Researcher: The target is an NTF2 fold immunity protein from a Hymenobacter polymorphic toxin system, possibly a single domain: MRTKPGLQAVLLPDQATAVTVVEPLLFRIYGKDNIVRQRPYEAYLIDGFWYVSGTLPNGCDGGVFEIILNAKDSQVLQVTHGK

The starting nanobody is: DVQLVESGGGLVHPGGSLRLSCAASGRTFSIRVMGWFRQAPGKDREFVAAILRRSGITYYADSVQGRFTISRDNDKNSVYLQMNSLKPEDTAVYYCAAIARVRVGGEPVLRDYWGRGTQVTVSS

Computed backbone of the complex, before any changes:
Amino acid sequence: MRTKPGLQAVLLPDQATAVTVVEPLLFRIYGKDNIVRQRPYEAYLIDGFWYVSGTLPNGCDGGVFEIILNAKDSQVLQVTHGK
Amino acid sequence: DVQLVESGGGLVHPGGSLRLSCAASGRTFSIRVMGWFRQAPGKDREFVAAILRRSGITYYADSVQGRFTISRDNDKNSVYLQMNSLKPEDTAVYYCAAIARVRVGGEPVLRDYWGRGTQVTVSS
């Protein structure tokens, strides 16, 4: 039984790669200035999927992007942005 | 911390239906995503479905698309998995999971939280 692929078989093996890969897509969909304002991004890997979101300063209540990608092949499962 | 408790598992014949529930408690306002994974004996845990807490947008594994529906009730801090047209290969322990933003050493970070699981058995 194969429990998981090696790191070399996974396109998005770490947080730095995941957060870098999402920007070109998000810039085109939601605008570069809008997305850059949401840095630093937060990312979390769960069972082979990256969840990445923008952030806003404390006390701000606005929309941020959220995107989910398959770590193995970089397939985008969903992208969304509040407000 | 976030605590997750699943319920609704059981034994059902092929073609039947079950509805799983997952109640979240604790710092539930910090939850960003909730969802379901499953693990059959001798197999790796696999993704089933997820729902974004604020937008309600959903995702499904290909193997359950069209048969399972994830939904939420934010007032009750709960998510549900309606499972229709069940097959023997759906037999597994189903786990509720969440991604939440918590503080570790004063730094906001994302963490996962898991329930203990509920057994679903689809058998003649």

Where does it sit?

Modeller: On a site made mostly of strands. Target Tyr44, Ile46, Phe49, Tyr51, Ile68 and Leu77 offer aromatic and aliphatic surface, alongside acidic Glu42, Asp47 and Glu66. All three nanobody CDRs and some framework residues make contact. Numbering is sequential along each chain. All structures and binding outcomes here are computational estimates, not measurements.

Researcher: With that nanobody as the parent sequence, what does Val104Asp + Asp112Thr do?

Modeller: Predicted binding is far weaker, with no reliable pose. In CDR3, Val104 has no steady contact, while Asp112 hydrogen-bonds to target Tyr44 and packs against it and Ile46. Either substitution could be responsible.

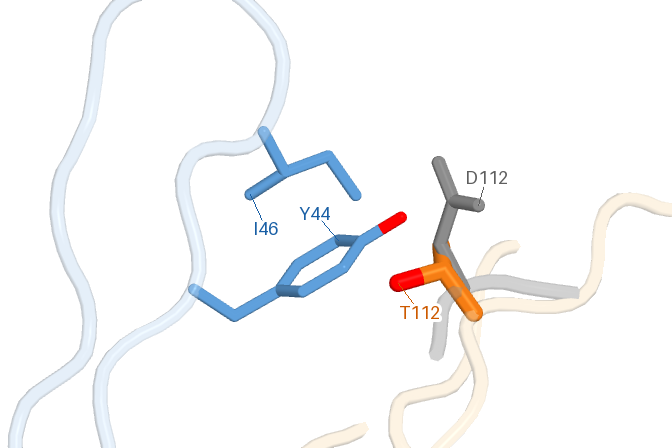
Asp112Thr overlaid on the parent pose near Tyr44 and Ile46, with the old side chain gray, the new orange and target residues blue. The close-ups each come from a single predicted structure, whose polar contacts are dashed; the text follows the consensus of the predictions, so the two can differ.

Researcher: And Val33Ala?

Modeller: It is predicted to destabilize the complex severely. Val33, in CDR1, rests against target Tyr51, and the mutant has no dependable placement. Alanine probably leaves that ring poorly covered.

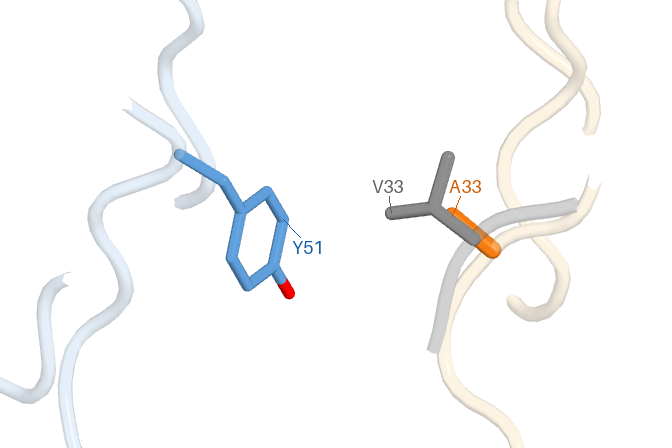
Val33Ala overlaid on the parent pose beside Tyr51.

Researcher: What about Val33Ala + Leu52Phe?

Modeller: Predicted binding is about unchanged, and the parent stays. Ala33 loses Tyr51, but CDR2 position 52, where leucine packs only on target Glu66, now also reaches Tyr51, Ile68, Gln78 and Thr80. Compared with Val33Ala alone, phenylalanine makes up the loss, plausibly by covering Tyr51 itself.

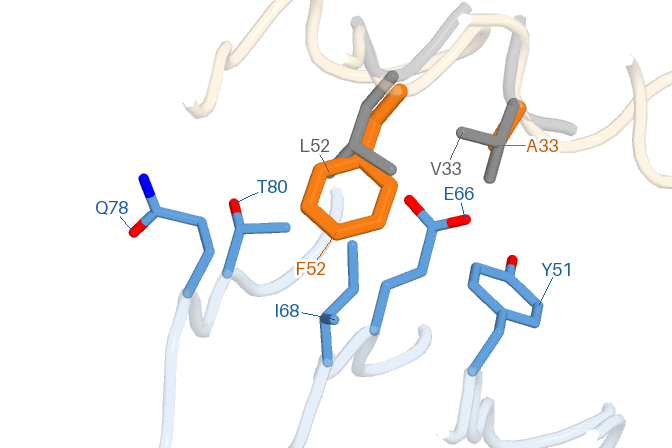
Val33Ala + Leu52Phe with Tyr51, Glu66, Ile68, Gln78 and Thr80.

Researcher: Leu52Arg + Leu110Tyr?

Modeller: By the model, this mutant is much less likely to bind, and its pose is uncertain. CDR3's Leu110 nestles among target Glu42, Ala43, Tyr44 and Tyr51, where tyrosine may be too bulky. Arginine could pair with target Glu66, but might suit the nearby nonpolar surface badly.

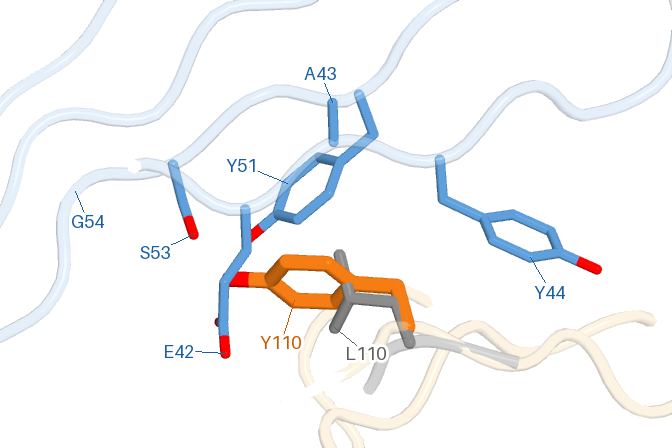
Leu110Tyr overlaid on the parent pose near Glu42, Ala43, Tyr44 and Tyr51.

Researcher: How does Val33Ala + Asp112Gly fare?

Modeller: The pair is predicted to impair binding greatly, leaving no trustworthy pose. Both side chains shrink, but Val33Ala does such damage alone, so this says little about glycine.

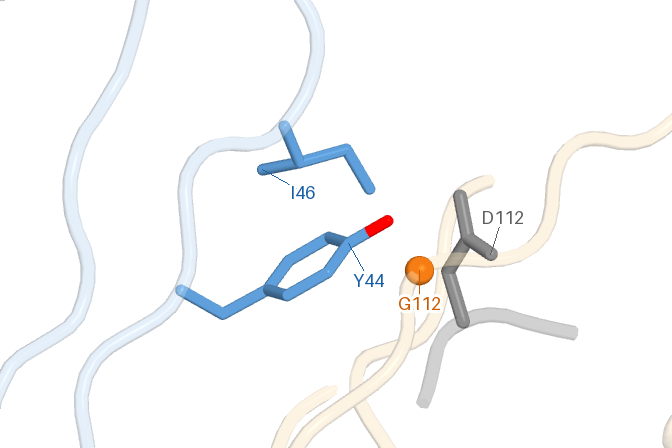
Asp112Gly with Tyr44 and Ile46.

Researcher: And Arg111Glu + Asp112Gly?

Modeller: It is predicted to boost binding greatly and becomes the parent sequence. Position 111 only grazes target Tyr44, before and after. Gly112 keeps the backbone hydrogen bond to Tyr44 but gives up aspartate's side-chain bond and packing. The contacts don't explain the gain. Glycine may let the backbone settle better, though neither substitution is isolated.

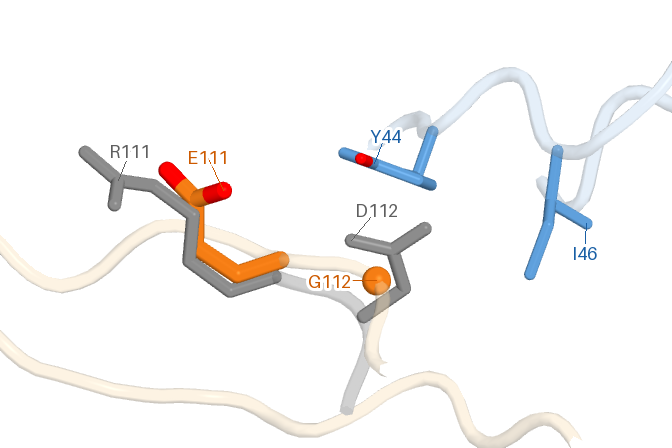
Arg111Glu + Asp112Gly with Tyr44 and Ile46.

Researcher: What happens with Leu52Met + Gly112Arg?

Modeller: Predicted binding is much weaker, and no convincing pose emerges. Flexible methionine replaces the leucine against target Glu66, while arginine may crowd the backbone's approach to target Tyr44.

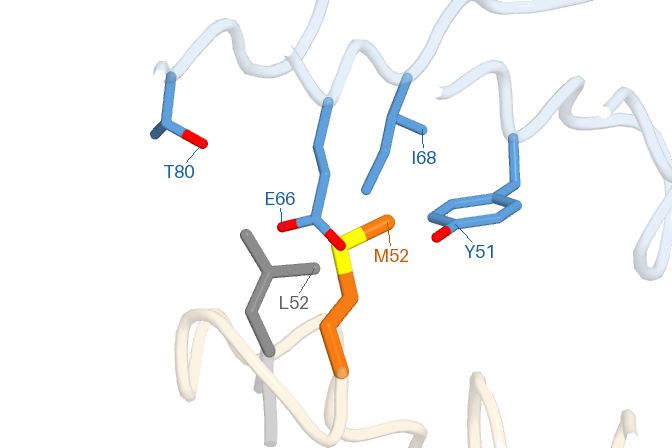
Leu52Met with Tyr51, Glu66, Ile68 and Thr80.

Researcher: Leu110Met + Glu111Val?

Modeller: These are predicted to diminish binding sharply, with the pose unresolved. Methionine is also hydrophobic, but may fit between target Tyr44 and Tyr51 less well than branched leucine. Losing Glu111 could matter too, despite its marginal contact.

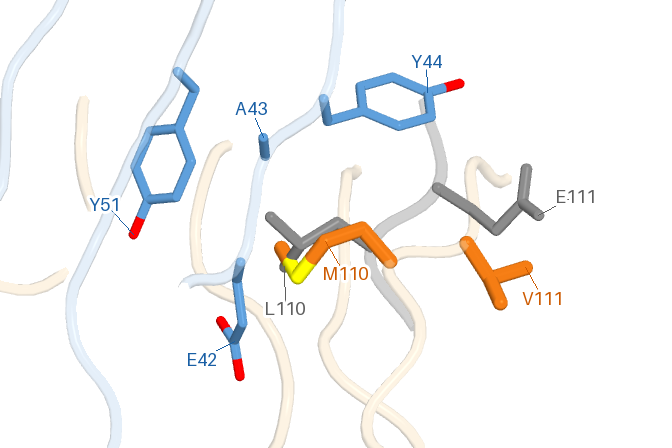
Leu110Met + Glu111Val with Glu42, Ala43, Tyr44 and Tyr51.

Researcher: What about Ala97Leu + Ala98Val?

Modeller: Predicted binding is weaker. Both CDR3 alanines brush target Ile46; Leu97 does no more, and Val98 loses steady contact. Nanobody Phe37 trades target Phe49 for Ile46, and Leu52 gains Tyr51, but Ile99 loses Tyr51 and Trp114 loses Asp47. The added bulk seems to disturb neighbouring packing.

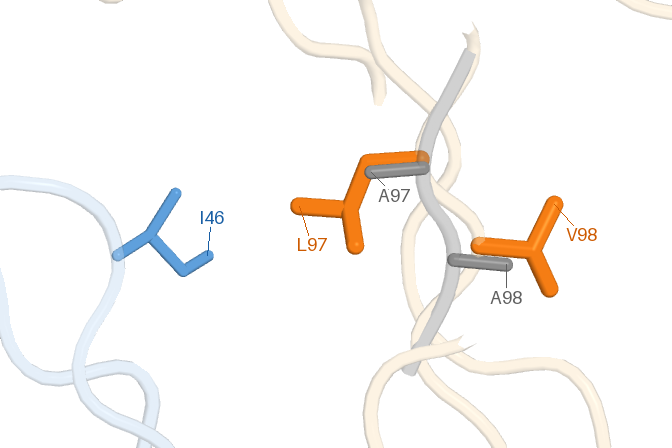
Ala97Leu + Ala98Val near Ile46, with the parent overlaid on the mutant's pose.

Researcher: And Leu52Ile + Ile99Arg?

Modeller: The model makes this mutant far less likely to bind and cannot place it reliably. CDR3's Ile99 sits against target Tyr44, Ile46 and Tyr51, probably a poor place for a charge. Ile52 also changes the branching beside target Glu66, so the cause remains open.

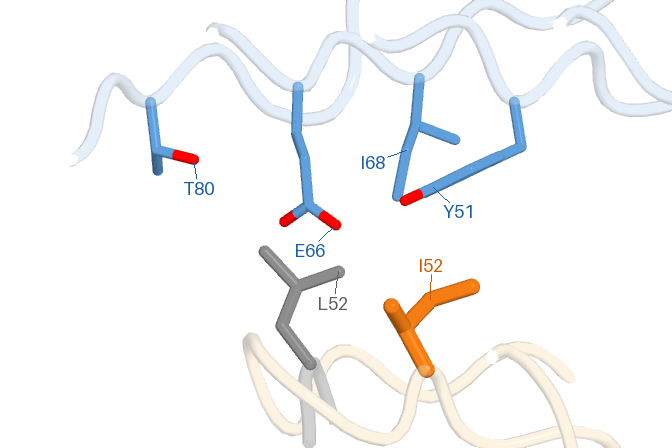
Leu52Ile with Tyr51, Glu66, Ile68 and Thr80.

Researcher: Ile99Asn on its own?

Modeller: It is predicted to impair binding severely, without a credible pose. This isolates position 99: a polar amide presumably cannot replace isoleucine's hydrophobic packing, which fits the arginine result too.

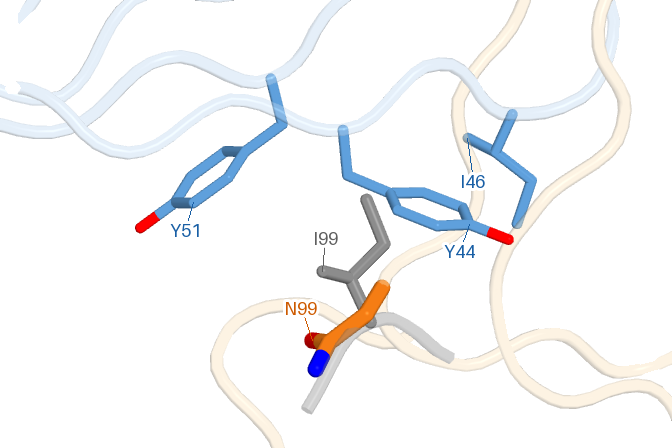
Ile99Asn overlaid on the parent pose among Tyr44, Ile46 and Tyr51.

Researcher: How about Arg101Ile + Leu110Thr?

Modeller: The complex is predicted to be strongly destabilized, its arrangement uncertain. Isoleucine cannot make Arg101's salt bridge from CDR3 to target Glu42, and threonine offers the target tyrosines less nonpolar surface than Leu110. Either loss might suffice.

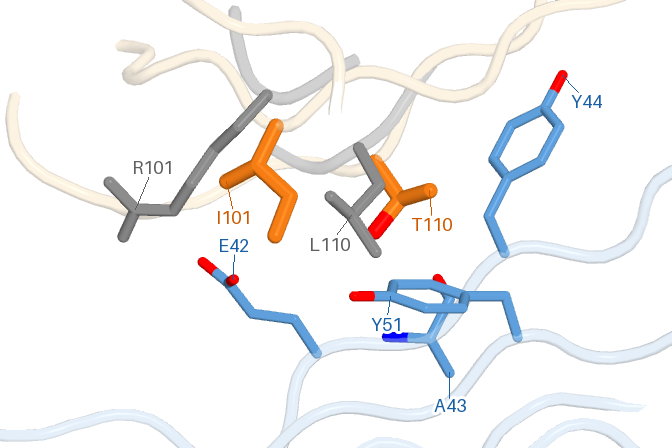
Arg101Ile + Leu110Thr overlaid on the parent pose near Glu42, Tyr44 and Tyr51.

Researcher: What does Tyr59Ala do?

Modeller: It is predicted to improve binding, and this mutant becomes the parent. Tyr59, in CDR2, packs against target Ile68, Leu77 and Gln78; alanine only skims the last two, while framework Phe47 gains contact with Leu77. Perhaps tyrosine's hydroxyl is awkward here, and removing it lets the surfaces settle.

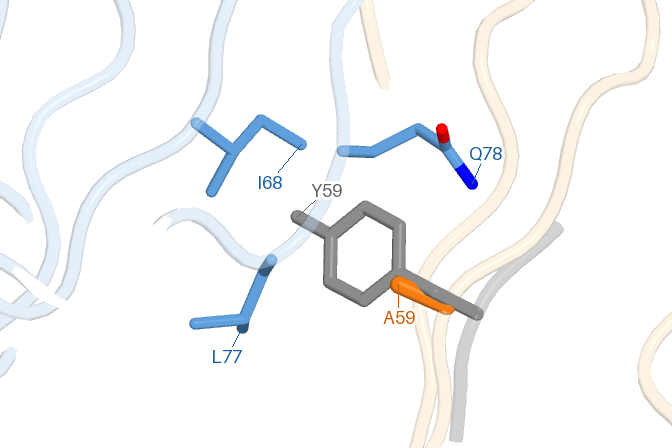
Tyr59Ala with Ile68, Leu77 and Gln78.

Researcher: And Pro108Arg + Gly112Asn?

Modeller: Predicted binding is far weaker. In CDR3, Arg108 loses proline's faint contact with target Glu42. Asn112 keeps the backbone bond to target Tyr44, adding a side-chain bond and packing on Tyr44 and Ile46, and nanobody Arg32 gains a salt bridge to Glu42. These extra contacts don't explain the decline; replacing proline and glycine may alter the loop's preferred shape.

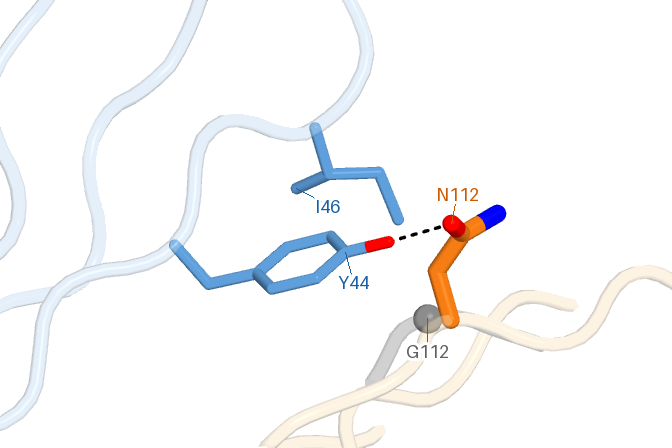
Gly112Asn with Tyr44 and Ile46.

Researcher: Arg32Val?

Modeller: This is predicted to diminish binding greatly. In the current parent, CDR1's Arg32 packs on target Tyr51 and forms a salt bridge with target Asp61. Valine keeps the packing but loses the bridge, and the pose shifts, suggesting that arginine's polar tip helps position the nanobody.

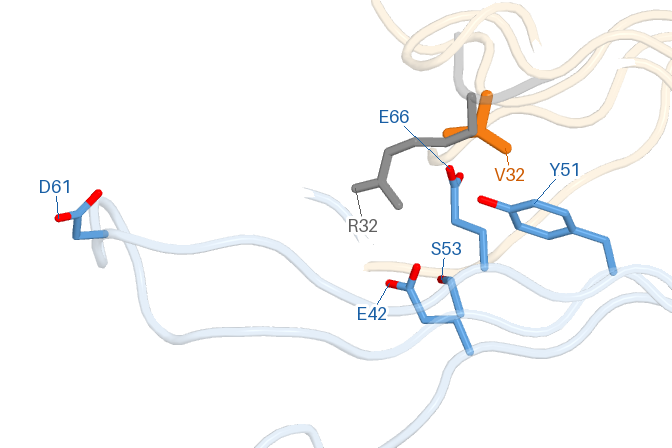
Arg32Val with Glu42, Tyr51, Ser53, Asp61 and Glu66.

Researcher: What about Leu52Asp + Gly112Met?

Modeller: The mutant is much less likely to bind, by the model, and lacks a reliable pose. Aspartate may repel target Glu66, while methionine adds bulk where the backbone meets target Tyr44. Their effects cannot be separated.

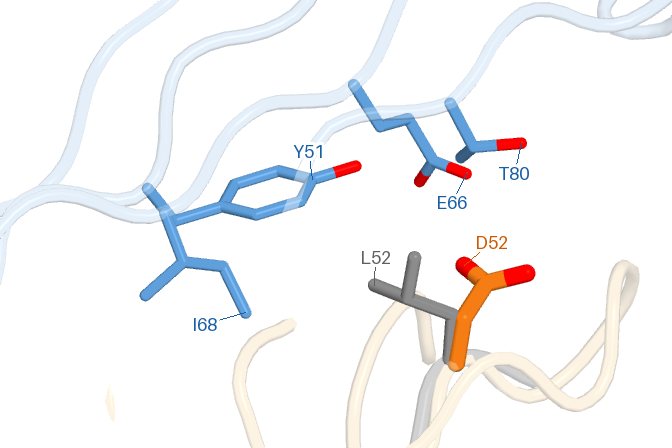
Leu52Asp overlaid on the parent pose near Tyr51, Glu66, Ile68 and Thr80.

Researcher: And Arg101Gly?

Modeller: It is predicted to destabilize the complex greatly, and no clear pose survives. Glycine removes both the packing and the salt bridge with target Glu42, and may loosen the loop. Arg101 thus appears important in its own right.

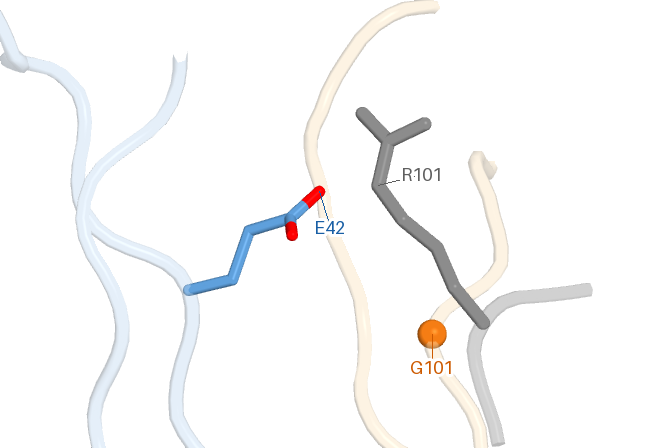
Arg101Gly overlaid on the parent pose beside Glu42.

Researcher: How does Leu52Phe + Ala59Phe fare?

Modeller: Predicted binding is stronger, making this the parent sequence. Phe52 extends from target Glu66 to Tyr51, Ile68, Gln78 and Thr80. Phe59 restores packing on Ile68, Leu77 and Gln78 without tyrosine's hydroxyl. The rings plausibly cover this patch together. Phe52's earlier compensation for Val33Ala suggests it contributes, but their shares here are unknown.

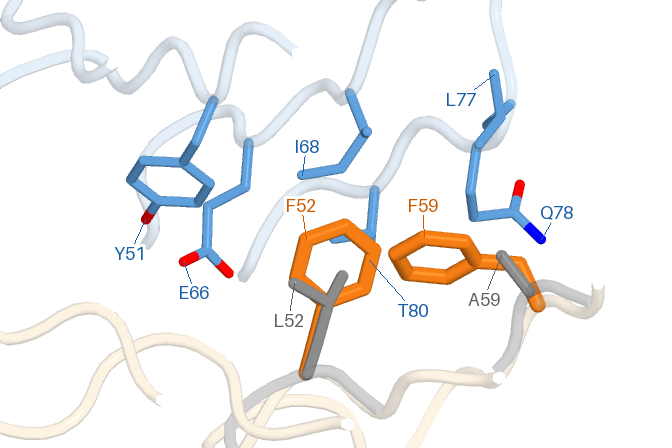
Leu52Phe + Ala59Phe with Tyr51, Glu66, Ile68, Leu77, Gln78 and Thr80.

Researcher: And Arg32His?

Modeller: It is predicted to impair binding greatly. Histidine still lies against target Tyr51 but loses the hydrogen bond that Arg32 makes to target Ser53 in this parent. Nanobody Thr58 also loses its backbone bond to target Gln78. Like valine, histidine probably lacks the reach and charge this position favors.

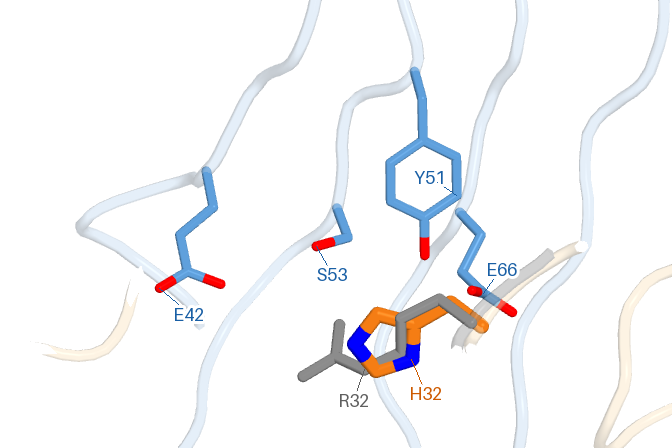
Arg32His with Glu42, Tyr51, Ser53 and Glu66.

Researcher: Which design comes out best overall?

Modeller: The one carrying Leu52Phe + Tyr59Phe + Arg111Glu + Asp112Gly. Its predicted binding is far stronger than the starting nanobody's, and its interface is confidently modelled: DVQLVESGGGLVHPGGSLRLSCAASGRTFSIRVMGWFRQAPGKDREFVAAIFRRSGITFYADSVQGRFTISRDNDKNSVYLQMNSLKPEDTAVYYCAAIARVRVGGEPVLEGYWGRGTQVTVSS

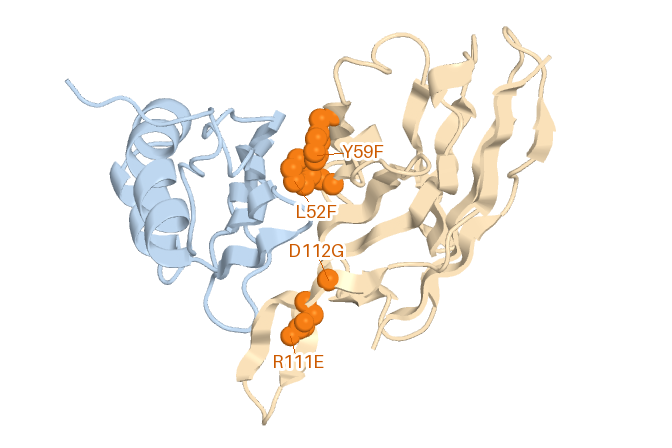
The final complex, with the target pale blue, the nanobody pale orange and side chains differing from the start as orange spheres.

Researcher: What does this target want from a binder?

Modeller: The predictions favor hydrophobic cover over target Tyr44, Ile46 and Tyr51, supplied by nanobody Val33, Ile99 and Leu110, though Leu110 changes only in pairs. They favor phenylalanines at 52 and 59 across the target's Ile68 and Gln78 patch. Arginines supply polar anchors: Arg101 to target Glu42, and Arg32 to Ser53 or a nearby acid. Glu111 and Gly112 are favored together, keeping the backbone bond to Tyr44. Framework Phe37, Arg45, Phe47 and Trp114 meet the target around Ile46, Asp47 and Phe49, but are untested.

The predictions argue against shrinking Val33, making position 99 polar, or replacing Arg32 or Arg101. Less certainly, since the evidence comes from paired substitutions, they disfavor bulk at 97, 98 and 112, and charge at 52.